User: What surface does this minibinder cover on its target, the bacterial transcriptional regulator MraZ?

Target: MFIGEFKHNLDVKGRMAVPAKFRNKLGVNAIITRGLDHCLFIFNSKEWEILAQKLISLPLAQANSRAFVRLMLAGAVDAEVDKQGRILIPDYLREYAGLKKETIVTGLYNRIEVWDSNIWKQYKIKTEASSEEIAEKLGEL

Starting binder: SEEAEDVLLRIAEKIFELRENSDPEEVEDVVWLYGKAARMILRMMLRRGEISEEDFAALKAIISALVDRRSGEDRSELLERFREILERRRQ

Structure prediction before any mutation:
């Protein structure tokens, strides 16, 4: 179970330290893939197996199911966590998520998410504004 | 682990089902992607010491043969052998 939000930097080779609180739960293997909203998802091996089982159970007659299977699996790569607790994020995944230097690493129970710091700030501002708009709309009722 | 073995078997069964029951042109990329997911789980099991190098190679080869639509091998026999390797590992 992954909980928390941490700020870390990519090095020049695209390596990122895994927050110390996540390292034991992540283990020596990680699976990195594309996430929703221009972030990356990182799973430990157990959570990856759960996701894989869900993906094979999706109704493939539905275009959205096929699209989700492709999103999660096509970009997926296993990565070793080195002795310094770092993982290499491949260039195509860094490009997908718009990762530059400063990242936000956040725990969402069954996964880790990696965000570009500036994209994360904009996402939070957008999400907060949407919540305020919904609350104002409900208040008018 | 027992959960990883169960997921592997379900993936192999799903690949088998798609190859037997679907137009190959319509499922090619999904079958390949499911094969990728299975091979990733196999690598993780090998790194954890949960399977031997011999069993890893055999299970990986069976997944590849199930994925390959032009394989001349009997897919039912491939799936049964996959089950047998996983089951004997629990002993």
């Amino acid at each position: 179970m992954f909980i928390g939000e941490f700020k870390h930097n990519l090095d020049v080779k695209g390596r990122m330290a895994v927050p110390a609180k996540f390292r034991n739960k992540l283990g020596v293997n990680a699976i990195i893939t594309r996430g929703l909203d221009h972030c990356l998802f990182i799973f430990n091996s157990k959570e990856w197996e759960i996701l894989a089982q869900k993906l094979i159970s999706l109704p493939l007659a539905q275009a959205n199911s096929r699209a989700f299977v492709r999103l999660m699996l096509a970009g997926a790569v296993d990565a070793e966590v080195d002795k310094q607790g770092r993982i290499l994020i491949p260039d195509y995944l860094r490009e997908y998520a718009g990762l530059k230097k400063e990242t936000i690493v956040t725990g969402l129970y069954n996964r880790i998410e990696v965000w570009d710091s500036n994209i994360w700030k904009q996402y939070k501002i957008k999400t907060e504004a949407s919540s305020e708009e919904i609350a104002e709309k409900l208040g008018e009722l | 682990s027992e959960e990883a073995e169960d997921v592997l078997l379900r993936i192999a069964e799903k690949i088998f089902e798609l190859r037997e029951n679907s137009d190959p042109e319509e499922v090619e990329d999904v079958v390949w992607l499911y094969g990728k997911a299975a091979r990733m789980i196999l690598r993780m099991m090998l790194r954890r010491g949960e399977i031997s190098e011999e069993d890893f190679a055999a299970l990986k080869a069976i997944i590849s043969a199930l994925v390959d639509r032009r394989s001349g091998e009997d897919r039912s026999e491939l799936l049964e052998r996959f089950r047998e390797i996983l089951e004997r590992r629990r002993q």

Reply: It covers a hydrophobic patch formed by the target's I31, W48, L55, I56, L60 and L73, bordered by charged residues including E49, R70, D78 and E80. The binder's second helix makes most of the contacts, with its first helix alongside. All structures and binding outcomes here are computational estimates, and none has been measured.

User: Each trial replaces binder residues in the reference, the best design so far. Does the variant with K36E, A37G, R43K and R47N show enhanced predicted affinity?

Reply: No, greatly diminished, with no reliable bound structure. In the reference's second helix, K36 hydrogen-bonds to the target backbone at L73, A74 and A76, A37 touches L73, and the arginines pair with the target's D78, R47 also with E80. Losing positive charge and helix stability could both hurt.

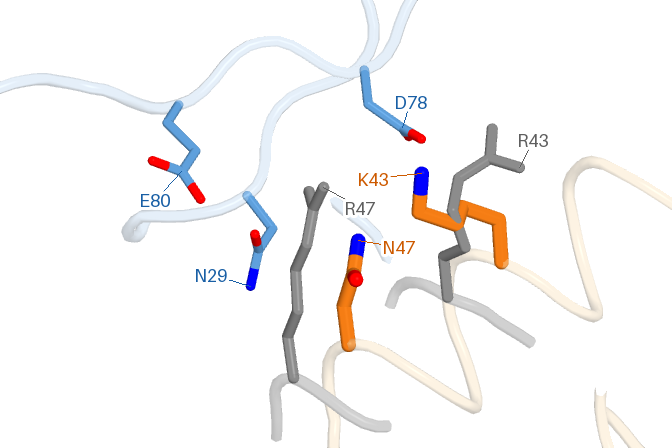
Binder replacements R47N and R43K near target N29, D78 and E80, with old side chains gray, new ones orange and target residues blue. These views use one predicted model apiece and draw its polar contacts as dashes; the text follows the consensus of the predictions, so the two can differ.

User: Is complex formation favored or disfavored by L18F with D29E?

Reply: Strongly disfavored, in the prediction. First-helix F18 still rests on the target's L60, and second-helix E29 keeps the salt bridge to R70. Binder Y34 loses the target's L73 and binder M44 loses N29, so the larger side chains may shift the fit.

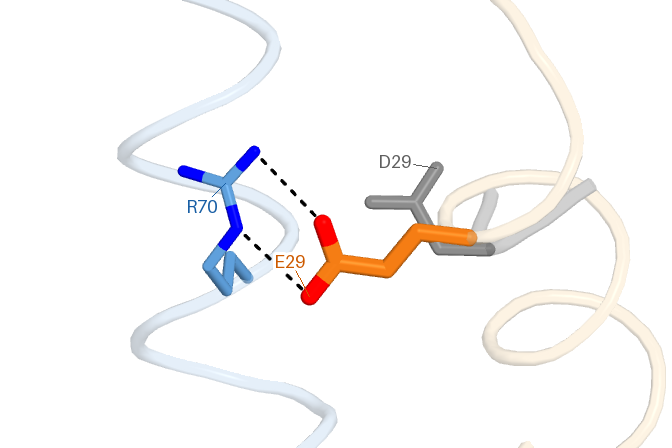
D29E beside target R70.

User: Does the variant with S1P, D29T, M40L and I41L retain, exceed or fall short of the reference's binding?

Reply: It is predicted to fall far short. T29 cannot form the salt bridge to the target's R70. Further along that helix, L40 loses the target's V77 and L41 still meets E49, while the binder's first residue remains marginal. The lost charge pair is a plausible cause, though untested alone.

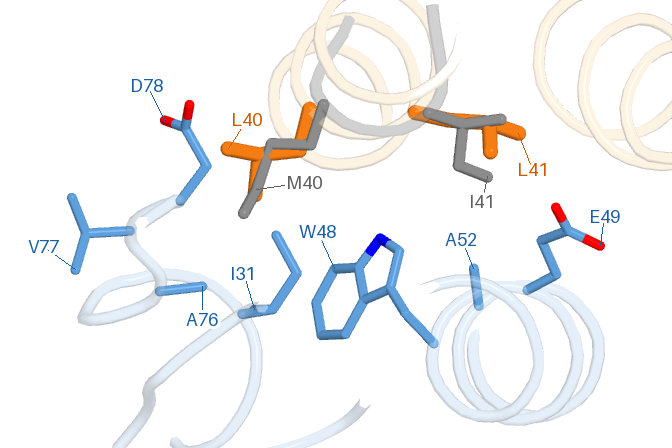
M40L and I41L among target I31, W48, E49, A52, A76, V77 and D78.

User: What would you expect K14R with M44E to do to binding strength?

Reply: Probably nothing. In the first helix, K14 only grazes the target's I56, whereas R14 hydrogen-bonds to its backbone. In the second, E44 keeps the target's S45 but gives up methionine's packing on N29, I31 and W48. A gain and a loss may cancel, and neither replacement is kept.

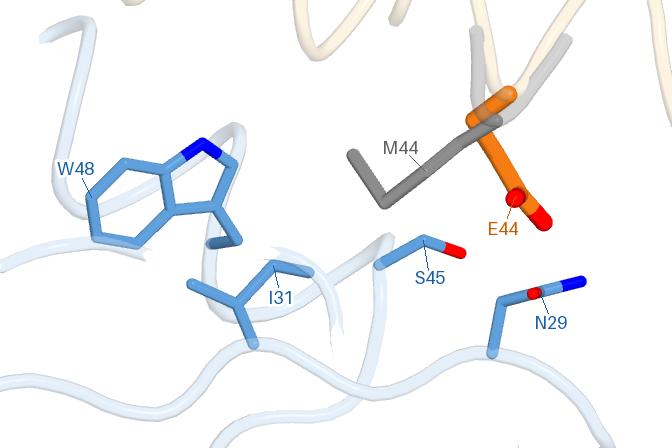
M44E near target N29, I31, S45 and W48.

User: Do R10S, I11N, M44E and R48H together enhance affinity?

Reply: No, predicted affinity drops sharply, and the binder has no dependable placement. First-helix R10 and I11 normally lie against the target's Q53 and I56, while second-helix R48 bonds to S45 and E49. M44E was tolerated alongside K14R, so suspicion leans toward the other replacements.

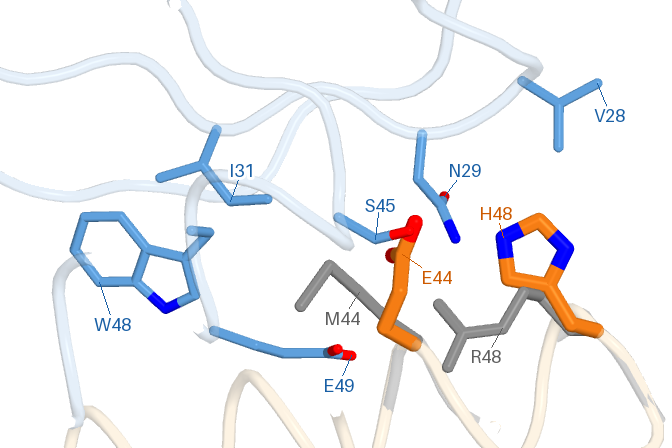
M44E and R48H, overlaid on the reference's pose, with target V28, N29, I31, S45, W48 and E49.

User: Does L18M alone favor or disfavor the complex?

Reply: It is predicted to disfavor it heavily. Leucine sits against the target's loop residue L60, which methionine hardly reaches. The binder's V7 and R10 also lose contact with the target's E49 and Q53, suggesting that the compact, branched leucine helps seat the first helix.

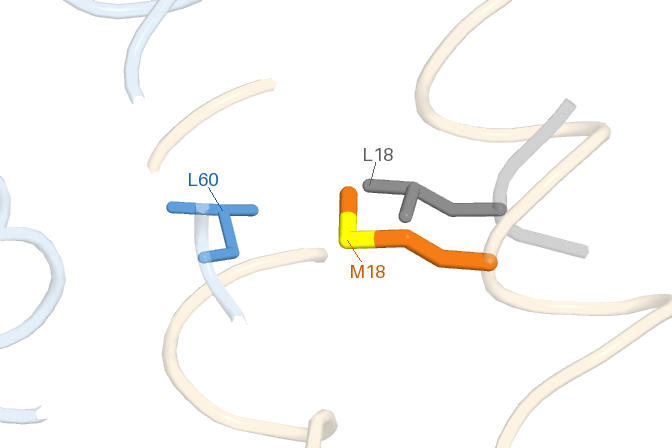
L18M beside target L60.

User: With R10F and Y34G, is the reference's binding retained, exceeded or missed?

Reply: Missed by a wide margin in the prediction, which yields no trustworthy complex. Second-helix Y34 hydrogen-bonds to the target's L55 backbone and nestles among L55, I56, L60 and L73. Glycine would leave that space empty, while F10 puts a nonpolar ring by the target's polar Q53.

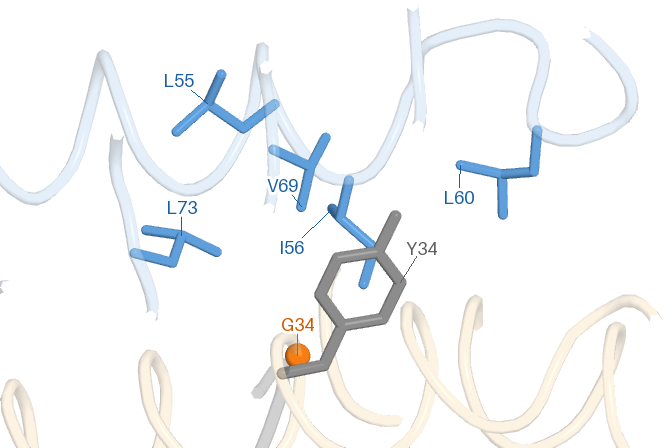
Y34G among target L55, I56, L60, V69 and L73.

User: What should R47W do to the strength of binding?

Reply: Probably very little. Arginine hydrogen-bonds to the target's N29 and forms salt bridges with D78 and E80, while tryptophan simply lies against N29 and D78. Those charge pairs appear dispensable, perhaps because packing compensates. The reference stays.

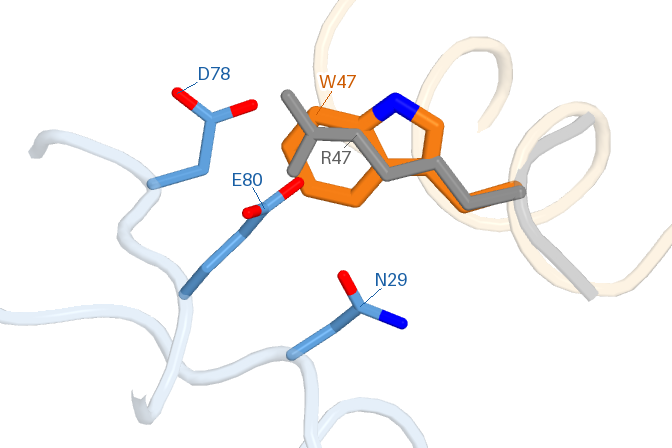
R47W near target N29, D78 and E80.

User: Does the M44L variant show enhanced affinity?

Reply: No, predicted affinity is comparable. Leucine keeps the target's N29, I31 and S45 but loses W48, and binder R47 loses its hydrogen bond to N29. Position 44 seems accommodating.

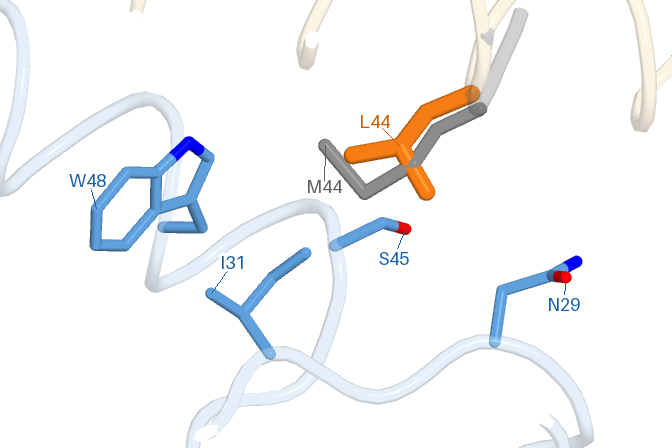
M44L near target N29, I31, S45 and W48.

User: Is complex formation favored or disfavored by E3D?

Reply: Neither, according to the prediction. Early in the first helix, the shorter aspartate loses the salt bridge to the target's K46 and just brushes E49. That peripheral pair evidently contributes little.

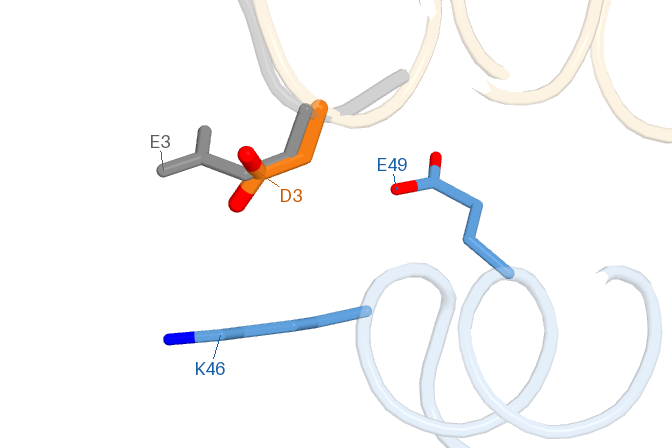
E3D near target K46 and E49.

User: Does M40F with R48P retain, exceed or fall short of the reference's binding?

Reply: Its computed binding falls far short. F40 keeps methionine's contacts with the target's I31, W48 and A76 through D78. P48 loses the bonds to S45 and E49, and binder E3 ends up near the like-charged E49. Proline also disrupts helices, making it the likelier culprit.

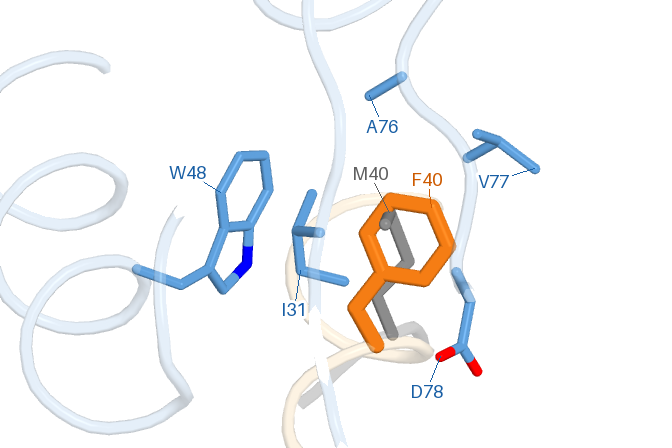
M40F among target I31, W48, A76, V77 and D78.

User: What would you expect from A4S with K14R?

Reply: Probably stronger binding. Alanine only skims the target's E49, whereas serine's hydroxyl hydrogen-bonds to it. R14 again reaches the I56 backbone, and binder R10 gains a hydrogen bond to Q53. These links may secure the first helix, though neither replacement is tested alone. This variant becomes the reference.

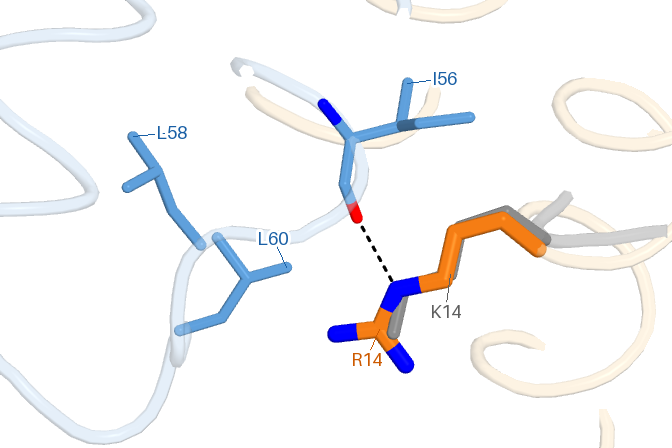
K14R near target I56, L58 and L60.

User: Do R14L, V30E, I41K and R43Q enhance affinity over that reference?

Reply: No, predicted affinity is much diminished, and no convincing pose emerges. L14 cannot hydrogen-bond to the target's I56 through its side chain, and Q43 cannot form a salt bridge with D78. Charges also replace second-helix V30 and I41, which pack against the target's L60 and E49. Any of these could contribute.

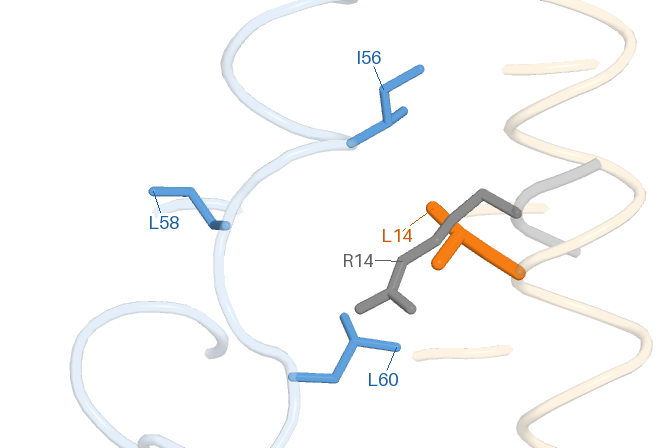
R14L near target I56, L58 and L60.

User: Does V30I favor or disfavor complex formation?

Reply: It is predicted to favor it. Valine contacts the target's L60, while isoleucine, a carbon larger, also reaches R66 and V69. Filling more of this largely hydrophobic corner probably explains the gain, and V30I joins the reference.

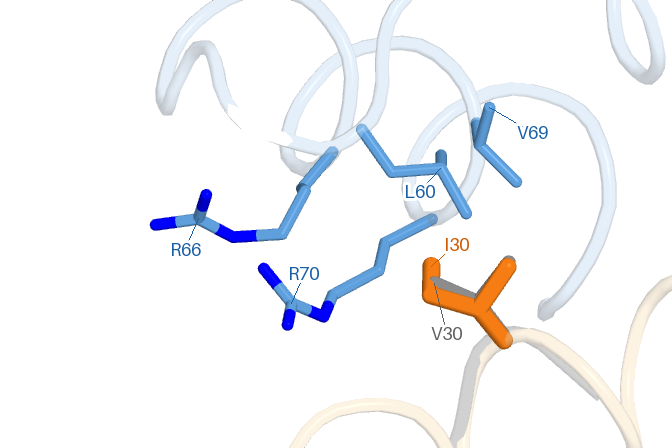
V30I among target L60, R66, V69 and R70.

User: How does binding with Y34W and M40Q compare with the reference's?

Reply: It falls far short in the prediction. W34 loses tyrosine's hydrogen bond to the target's L55 and its contact with V69, and binder I30 loses L60 and V69. Polar Q40 only grazes the site around the target's I31 and W48. Crowding and poorer hydrophobic burial may both matter.

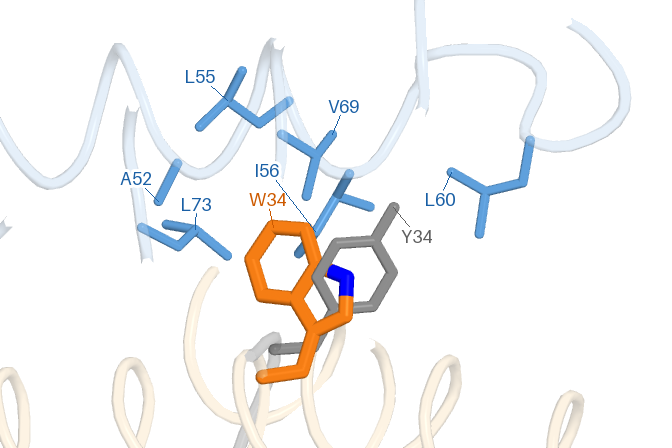
Y34W among target A52, L55, I56, L60, V69 and L73.

User: What would R10G, L18M, Y34F and M40H do to binding strength?

Reply: Probably weaken it. G10 loses the target's Q53, though M18 holds L60 this time. F34 keeps its packing but lacks the hydroxyl that bonds to L55, and H40 retains only I31. Binder K36 also loses its bonds to the target's L73 and A74. New contacts from binder R14 to L58 and L60 apparently cannot compensate.

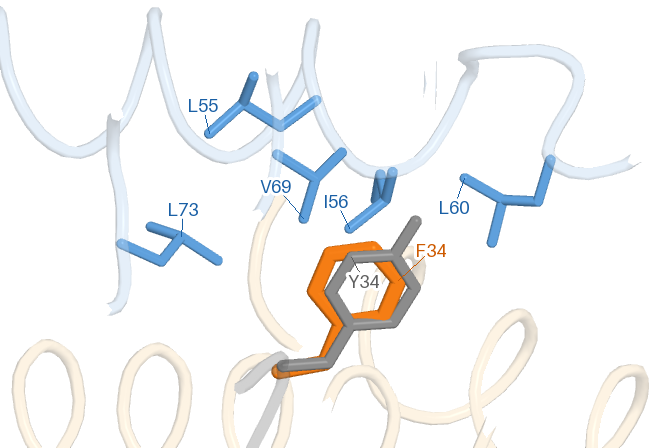
Y34F among target L55, I56, L60, V69 and L73.

User: Does the variant with E3M, A37L, M44Q and R47K show enhanced affinity?

Reply: Yes, predicted affinity is enhanced. M3 packs against the target's K46 and E49, which glutamate by now scarcely touches. L37 extends beyond alanine's contact with L73 to W48 and A52. Q44 trades packing for hydrogen bonds to S45 and D78, and K47 keeps the salt bridge to E80 but not D78. Better hydrophobic filling by L37 is plausible, but the credit belongs to the set, which is carried forward.

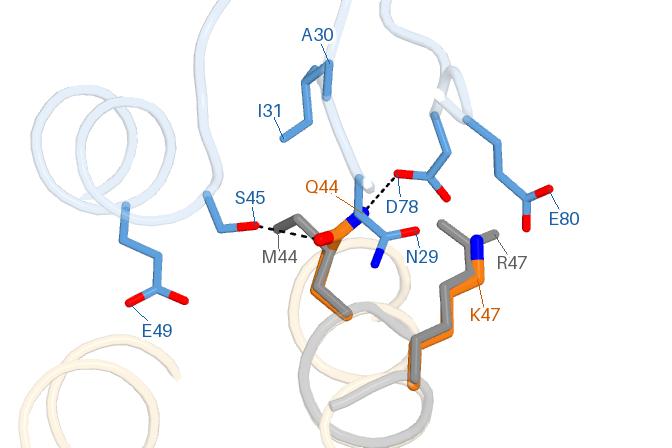
M44Q and R47K near target N29, A30, I31, S45, E49, D78 and E80.

User: Which design is best overall, and what does this target want from a binder?

Reply: The best carries E3M, A4S, K14R, V30I, A37L, M44Q and R47K. Its interface is modelled with confidence, and it is predicted to bind far better than the start.

Final binder: SEMSEDVLLRIAERIFELRENSDPEEVEDIVWLYGKLARMILRQMLKRGEISEEDFAALKAIISALVDRRSGEDRSELLERFREILERRRQ

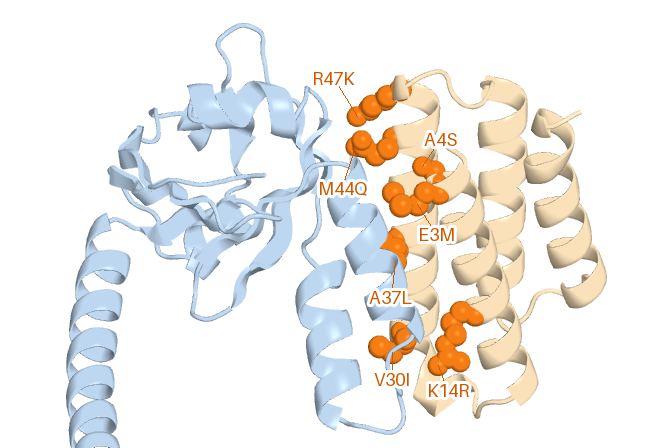
The final complex, with the target pale blue, the binder pale orange and side chains that differ from the start as orange spheres.

The predictions favor a closely fitted hydrophobic center: binder L18 and I30 at the target's L60, Y34 against L55 and I56, L37 against W48 and L73, and M40 against I31 and W48. Only positions 18 and 30 among these are tested singly.

Around that center, the favored design uses binder S4, R10, R14 and K36 to hydrogen-bond to the target's side chains or backbone, and D29, R43 and R48 to pair with the target's R70, D78 and E49. Binder positions 3, 44 and 47 tolerate variety. Judging mostly from combined replacements, avoid glycine or proline in the contacting helices, polar or charged side chains in the hydrophobic center, and tryptophan at position 34.